# Interface variants of a nanobody against a DUF1922 protein

The target is a DUF1922 domain-containing protein from Methanomicrobiales.

Target sequence: MFLVIRCGGCSHMMTAPDYRHHMLCPVCGVTTALEGTRVYVTCRERAVAENIAEQLVRIFARRHGKDLTEEELHMLRQRFAAWERQSGWF

Starting nanobody, numbered sequentially along the chain: DVQLVESGGGLVQPGGSLRLSCAASGFTLSTFDTGWFRQAPGKEREFIGAIFQDVDGAFYAVSEWGRFTISRDNSKNTLYLQMNSLRPEDTAVYYCAAFPWDEKRSRYGLDYWGQGTLVTVSS

Predicted structure:
């Protein structure tokens, strides 16, 4: 499984395998601990996770850097889970 | 009545661009998750991308990343698909669809589909 997370230093979106404890940010070089980090979505395929991470970067830019609310995040996770279960569209 | 009507399809040369429109009536487009699909002859229906009602932005299938852009104009209750750098393999019937989220069941309910618009990419 691959996690979509945000860098603790510069807020760049990145992906990490779920067996990792830390991820090095390729933009700012800060290492983010995965324990306790907000996980936006979890994906079976790296390519899907990287695609979602890129789209979230664009979404945050449109929101002037404002993060998703807990409600928005909950709904996002449910939608991706439902699509994977019902259709496999991603 | 809920209705989705695609338009803007037609014949275009390889390398060209085309913008498809999906006009919604009978519901407010922004209150549904909405997206674009296509089906080439003899193939299964393929997902292109979608906009979720709760997240301002679009999510795309990996294979379409970079050439296609989905947008929504809420004042016109219309979903758009901008297609660039078109190739013969993009020839298909293009459909828009709307997906009501059923919060009670944590899944999508009955989806609504347009009739489709044909895009032909050929010299």
């Amino acid at each position: 499984m691959f996690l979509v997370i945000r860098c603790g230093g510069c807020s760049h979106m990145m992906t990490a395998p779920d067996y990792r404890h830390h991820m090095l940010c390729p933009v700012c070089g800060v290492t983010t601990a995965l324990e306790g980090t907000r996980v936006y979505v979890t994906c079976r395929e790296r390519a899907v996770a990287e695609n979602i991470a890129e789209q979230l970067v664009r979404i945050f830019a449109r929101r002037h850097g404002k993060d998703l609310t807990e409600e928005e995040l909950h709904m996002l996770r449910q939608r991706f889970a439902a699509w994977e279960r019902q259709s496999g569209w991603f | 009545d809920v209705q989705l009507v695609e338009s803007g399809g037609g014949l275009v040369q390889p390398g060209g661009s085309l913008r498809l429109s999906c006009a919604a009536s009978g519901f407010t487009l922004s209150t549904f998750d909405t997206g674009w699909f296509r089906q080439a002859p003899g193939k299964e229906r393929e997902f292109i991308g979608a906009i979720f009602q709760d997240v301002d932005g679009a999510f795309y299938a990996v294979s379409e990343w970079g050439r296609f852009t989905i947008s929504r104009d809420n004042s016109k209750n219309t979903l758009y698909l901008q297609m660039n750098s078109l190739r013969p393999e993009d020839t298909a019937v293009y459909y828009c669809a709307a997906f009501p989220w059923d919060e009670k069941r944590s899944r999508y309910g009955l989806d609504y589909w347009g009739q489709g618009t044909l895009v032909t990419v050929s010299s």

All structures and binding outcomes here are predictions, with no experimental measurements behind them.

## 1. D33N and F52N

If D33N and F52N are introduced, the predicted verdict for binding is impairment. In the starting binder, Asp33 forms a salt bridge with target Arg79, and Phe52 lies against target Leu76, Arg79, Phe80, Trp83 and Phe90. Asparagine supplies neither the charge nor the ring, so either loss could matter, but the mutant cannot be placed reliably on the target.

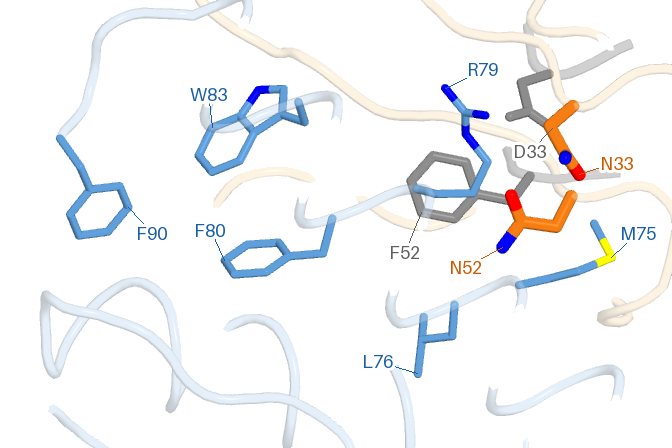
F52N and D33N near target Leu76, Arg79 and Trp83, with old side chains gray, new ones orange and target residues blue. Only one of the repeated predictions is pictured each time, with dashes for its possible hydrogen bonds; only those that persist from model to model count as bonds in the text.

## 2. V55Y and S106V

The mutant carrying V55Y and S106V has lower computed affinity than the parent sequence, which remains the starting design. Binder Val55 originally touches target Ile59 and Leu76, while Ser106 hydrogen-bonds to target Gln78. Tyrosine may be too bulky, and valine lacks serine's hydroxyl, although no dependable structure emerges to check either idea.

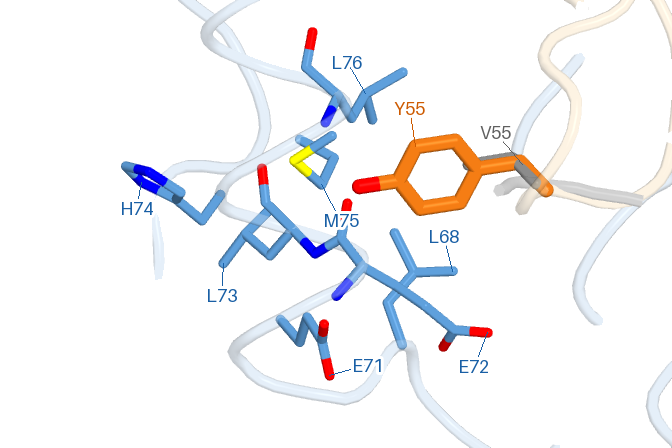
V55Y laid onto the earlier design's pose, near target Leu68, Glu72, Met75 and Leu76.

## 3. D54G and G57D

With D54G and G57D applied, binding is predicted to be enhanced. Removing binder Asp54 sacrifices a salt bridge to target Arg79. However, Asp57 rests on target Ile59 and pairs with Arg62 and Arg63, where glycine made little contact. The new charge pairing plausibly outweighs the old, and both swaps enter the parent sequence.

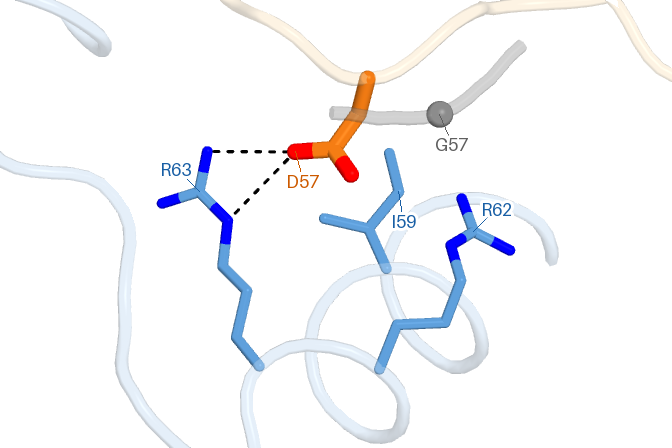
G57D beside target Ile59, Arg62 and Arg63.

## 4. D57L and F59L

With D57L and F59L, modelled binding improves. Binder Leu57 keeps the contact with target Ile59 but gives up the salt bridges. Binder Leu59 meets target Ile52 and Gln55, whereas the phenylalanine reached Leu56, Ile59, Leu76 and Phe90. These contacts do not readily explain the gain. Both swaps are carried forward.

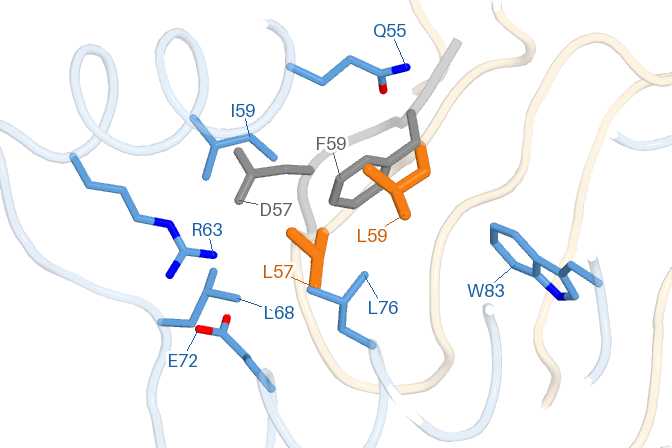
F59L and D57L among target Gln55, Ile59, Arg63 and Leu76.

## 5. Q53R, L57D, F99N and S106G

When Q53R, L57D, F99N and S106G are modelled, the complex is destabilized. Binder Asp57 regains its salt bridges to target Arg62 and Arg63, Arg53 leans on target Met75, and Gly106 makes a backbone hydrogen bond to target Arg85. Asn99 still touches target Trp89, though an amide probably suits that ring less well than phenylalanine. No single cause is isolated, and the set is dropped.

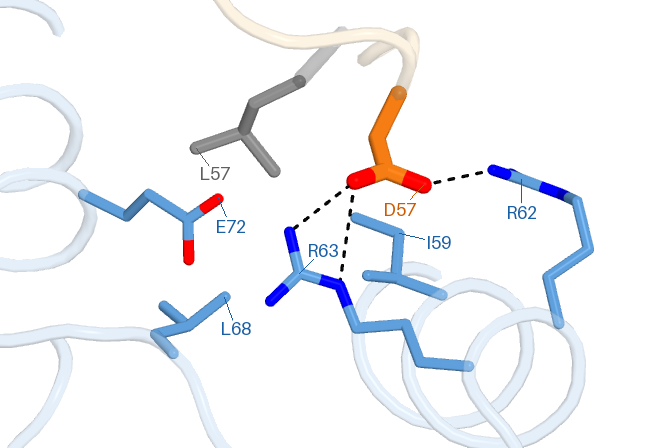
L57D near target Ile59, Arg62 and Arg63.

## 6. S106G

If S106G is introduced alone, the expected verdict is essentially no change in binding. Binder Ser106 only grazes target Gln78 and Arg85, and glycine forms a backbone hydrogen bond to the latter. The side chain appears dispensable, which suggests that the preceding decline arises from the other swaps. The parent sequence keeps serine.

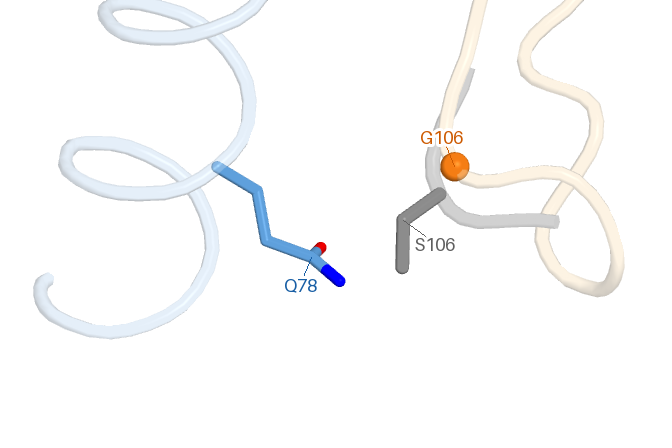
S106G beside target Gln78.

## 7. L57N

The L57N mutant shows decreased predicted affinity relative to the parent sequence. Asn57 still contacts target Ile59, but the neighbouring binder residues loosen: Val55 leaves target Glu72, and Asp56 loses its backbone hydrogen bond to target Arg63. A neutral amide may fall between two useful options, offering neither leucine's nonpolar surface nor aspartate's charge. Leu57 stays.

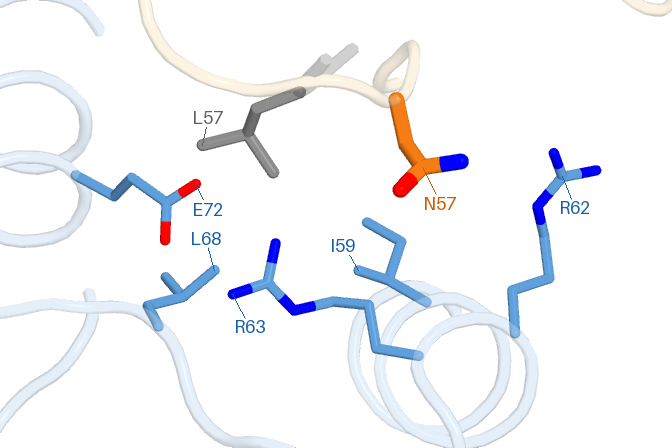
L57N among target Ile59, Arg63 and Glu72.

## 8. A50K, F52Y, L59I and Y108D

With A50K, F52Y, L59I and Y108D applied, computed binding is roughly maintained, in a shifted pose. Binder Tyr52 hydrogen-bonds to the backbone of target Arg79, and binder Ile59 reaches target Phe80 and Trp83. Lys50 touches target Phe90 but brings positive charge near Arg79, while Asp108 loses tyrosine's hold on target Ala82 and Trp83. Gains and losses may cancel, and none of the swaps is kept.

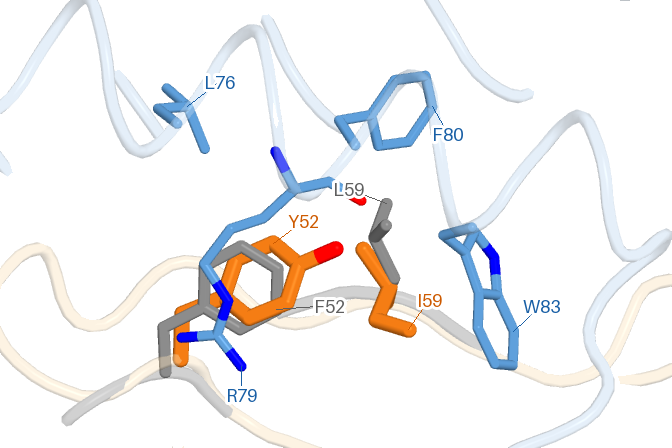
F52Y and L59I near target Arg79, Phe80 and Trp83, with the old binder laid onto the new pose.

## 9. Q53I, V55R, W101S and Y108L

With Q53I, V55R, W101S and Y108L, predicted binding weakens sharply. Binder Ile53 settles on target Met75, but Arg55 and Leu108 keep no lasting contact. Ser101 offers a backbone hydrogen bond to target Arg79, where tryptophan covered Gln78, Arg79 and Ala82. The cost cannot be apportioned among these changes, and all are discarded.

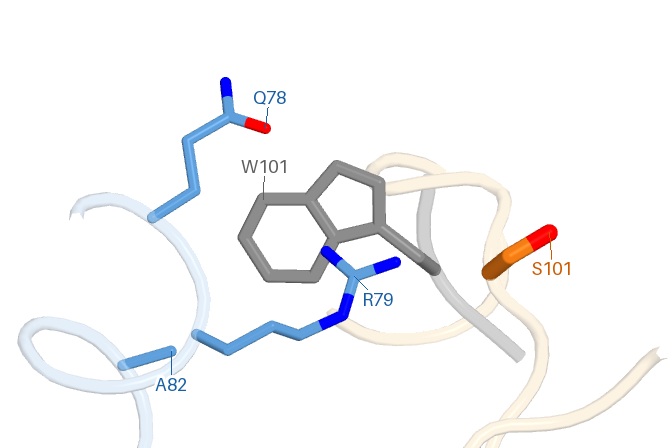
W101S beside target Gln78, Arg79 and Ala82.

## 10. Q53L and F99M

When Q53L and F99M are modelled, the complex is strongly destabilized. Binder Leu53 engages target Met75, which glutamine only brushed, while binder Phe52 and Val55 lose it. Met99 remains against target Trp89 but has no aromatic face. Either a disturbed CDR2 loop or the missing ring could be responsible, and the parent sequence stands.

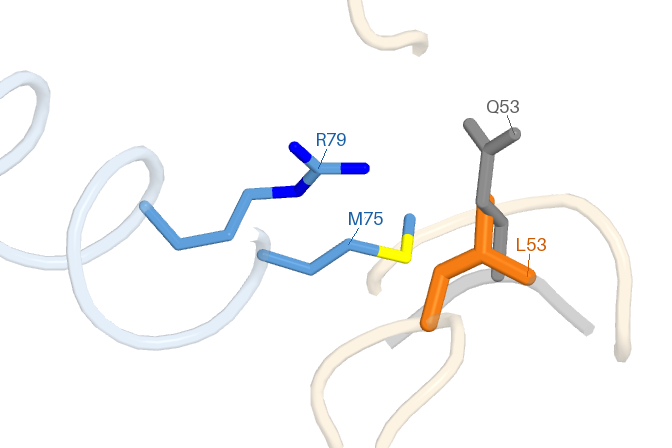
Q53L beside target Met75 and Arg79.

## 11. F52K, V55E, S106F and Y108T

If F52K, V55E, S106F and Y108T are introduced, the prediction is severe impairment, with a different binding pose. Binder Lys52 moves to target Trp89 and Glu55 disengages, while Phe106 and Thr108 occupy the area around target Leu76 and Arg79. Charging two nonpolar CDR2 positions probably drives the loop from its site, and the extensive new contacts do not compensate. The mutant is set aside.

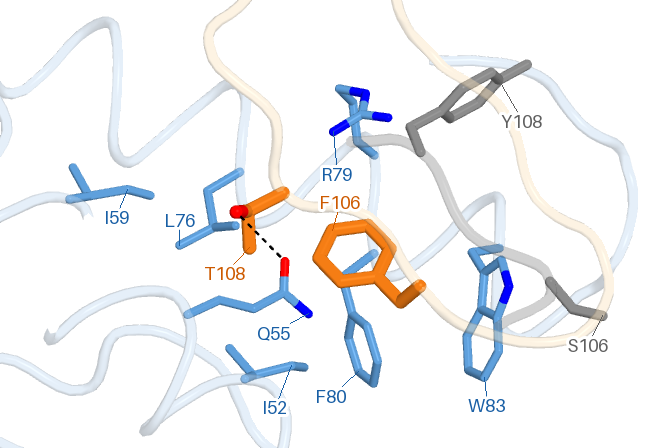
S106F and Y108T near target Gln55, Leu76, Arg79 and Trp83, with the old binder laid onto the new pose.

## 12. L59F

The L59F mutant has increased computed affinity relative to the parent sequence, and replaces it. The restored ring keeps leucine's contacts with target Ile52 and Gln55 and adds Leu56, Ile59, Leu76 and Phe90. Binder Leu57 also gains target Leu68 and Glu72. Phenylalanine seems to fill this hydrophobic patch better, suggesting that mutant 4 advances despite F59L.

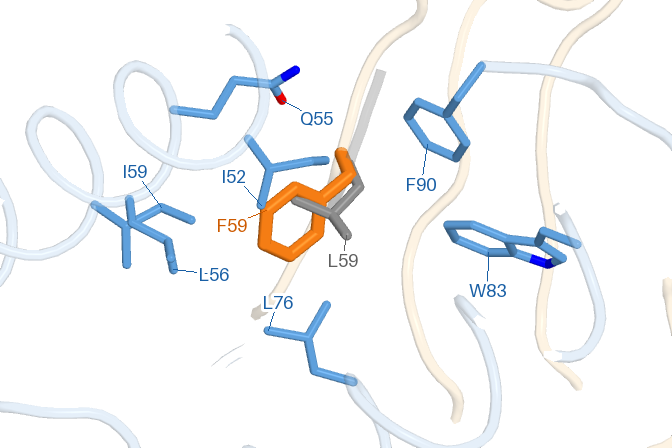
L59F among target Ile52, Leu56, Ile59, Leu76 and Phe90.

## 13. L57D, W101D, E103N and Y108M

With L57D, W101D, E103N and Y108M applied, binding is expected to be enhanced. Binder Asp57 pairs with target Arg63, despite lying near the like-charged Glu72. In CDR3, Asp101 only skims target Arg79, and Asn103 and Met108 lose their predecessors' contacts. Target Trp83, formerly hydrogen-bonded to binder Tyr108, now bonds to binder Asp33 and meets Phe47. This rearrangement may repay the CDR3 losses, and the swaps join the parent sequence together.

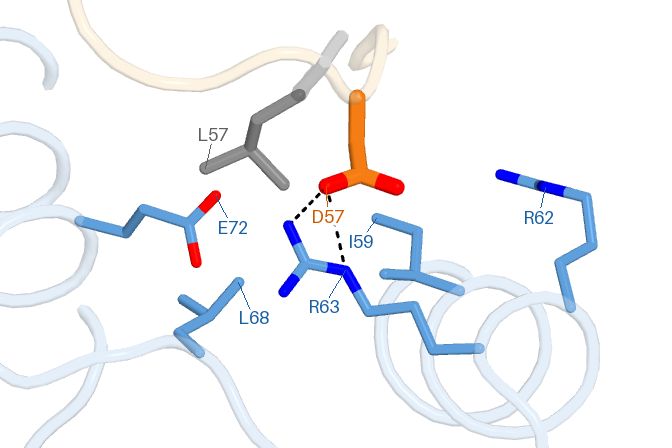
L57D near target Ile59, Arg63 and Glu72.

## 14. Q53W

With Q53W, modelled binding weakens greatly. Binder Gln53 now lies against target Met75 and Arg79, whereas tryptophan retains only Met75. A large, rigid ring may be unable to follow the arginine as a slender polar chain does. Glutamine is retained.

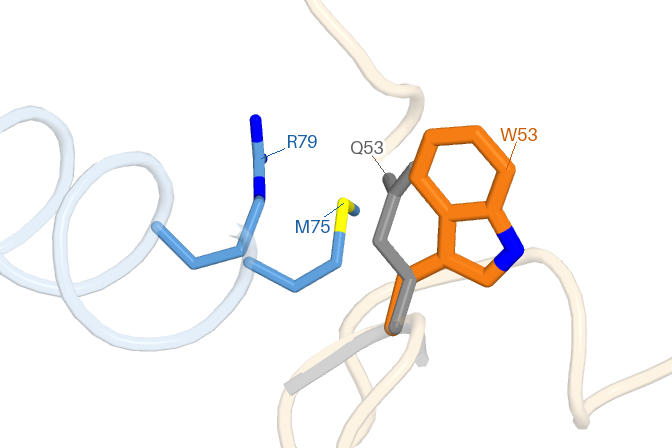
Q53W beside target Met75 and Arg79.

## 15. Q53R, V55L, P100K and D101F

When Q53R, V55L, P100K and D101F are modelled, the complex is markedly destabilized. Binder Arg53 makes only glancing contact, and Leu55 keeps valine's partners. Phe101 covers target Gln78, Arg79 and Ala82, yet binder Asp33 loses its hold on target Trp83. Position 100 has no stable contact before or after, so any effect of removing proline probably acts through loop shape. Nothing is carried forward.

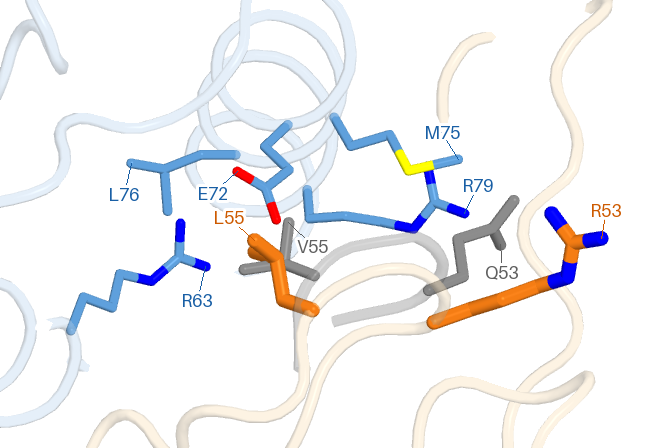
V55L and Q53R near target Glu72, Met75, Leu76 and Arg79.

## 16. Q53T

If Q53T is introduced, the computed verdict is impaired binding. Binder Thr53 keeps target Arg79 but loses Met75, and binder Asp33 no longer nestles against that arginine. The branched threonine is probably too short to span both target residues, so the parent sequence is unchanged.

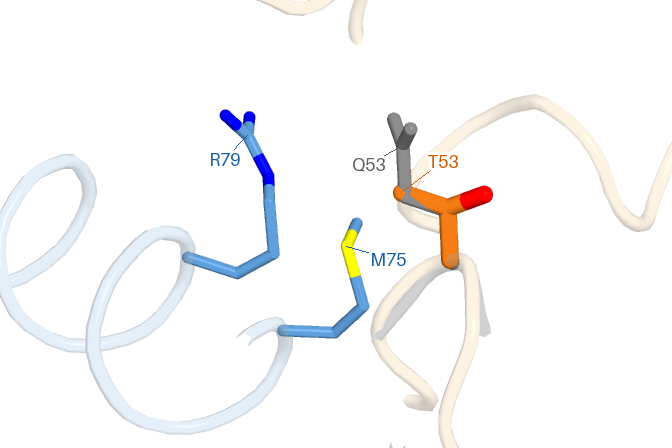
Q53T beside target Met75 and Arg79.

## 17. F59P and R105L

The mutant with F59P and R105L has far lower predicted affinity than the parent sequence and yields no trustworthy pose. Binder Arg105 hardly reaches target Gln86, whereas Phe59 fills the hydrophobic patch. Proline removes that ring and constrains the backbone, making it the likelier cause, though it is not tested alone. Neither swap is adopted.

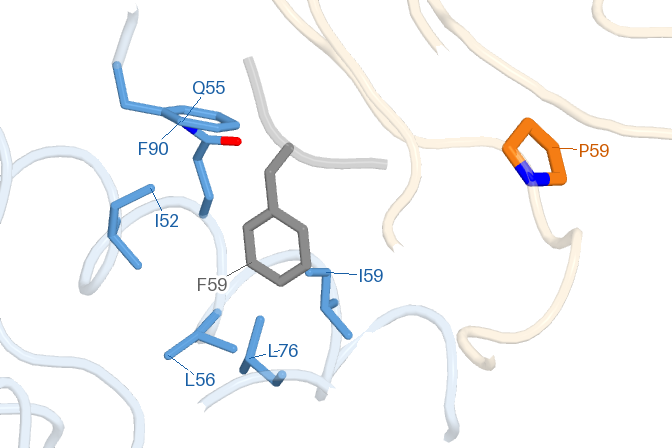
F59P laid onto the earlier design's pose, among target Ile52, Leu56, Ile59, Leu76 and Phe90.

## 18. Q53R and V55L

With Q53R and V55L applied, predicted binding is approximately maintained. Binder Leu55 touches target Glu72 and Leu76, as valine does. Arg53 lies along target Arg79 despite their like charges, perhaps helped by its flexibility. The pair is not kept, but its tolerance implicates P100K, D101F or both in the decline of mutant 15.

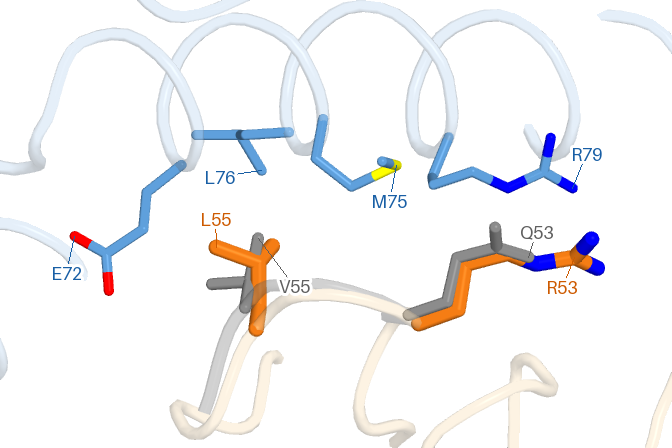
V55L and Q53R beside target Glu72, Met75, Leu76 and Arg79.

## What the predictions favor

Mutant 13 is the best design overall, with a confidently modelled interface and far better predicted binding than the start. It differs from the start by D54G, G57D, W101D, E103N and Y108M.

Final sequence: DVQLVESGGGLVQPGGSLRLSCAASGFTLSTFDTGWFRQAPGKEREFIGAIFQGVDDAFYAVSEWGRFTISRDNSKNTLYLQMNSLRPEDTAVYYCAAFPDDNKRSRMGLDYWGQGTLVTVSS

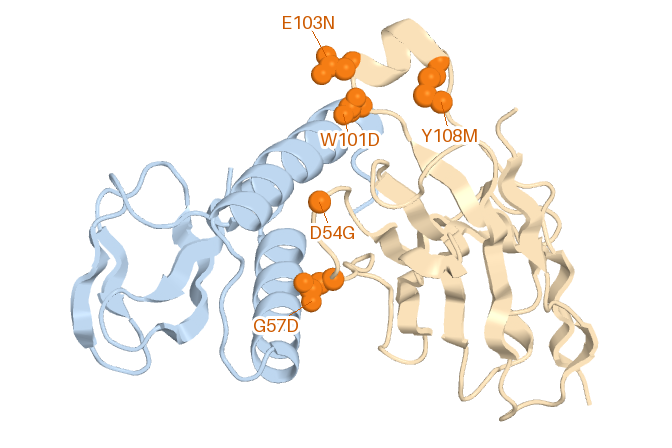
The whole final complex, with the target pale blue, the binder pale orange and side chains that differ from the start as orange spheres.

The predictions favor an aromatic core drawn largely from CDR2 and the framework. Binder Phe59, preferred to leucine in a direct comparison, sits among target Ile52, Leu56, Ile59, Leu76 and Phe90. Binder Phe52 covers target Leu76, Arg79, Phe80, Trp83 and Phe90, while binder Phe37, Phe47 and Phe99 gather around target Trp89.

Around this core, the favored binder meets target arginines with acids: Asp33 pairs with Arg79, and Asp57 with Arg63. Leucine also serves at binder position 57, where asparagine does worse. Position 53 suits a long, flexible polar side chain such as glutamine, and position 55 a modest aliphatic one. Large aromatics at 101 and 108 appear dispensable, at least when replaced alongside the other swaps of mutant 13.

The clearest swaps to avoid are tryptophan or threonine at binder position 53. Combined mutants also argue, less directly, against removing the ring at 52 or 99, placing proline at 59, or putting charge or aromatic bulk at 55. New contacts at one position do not ensure better predicted binding when others are lost around them.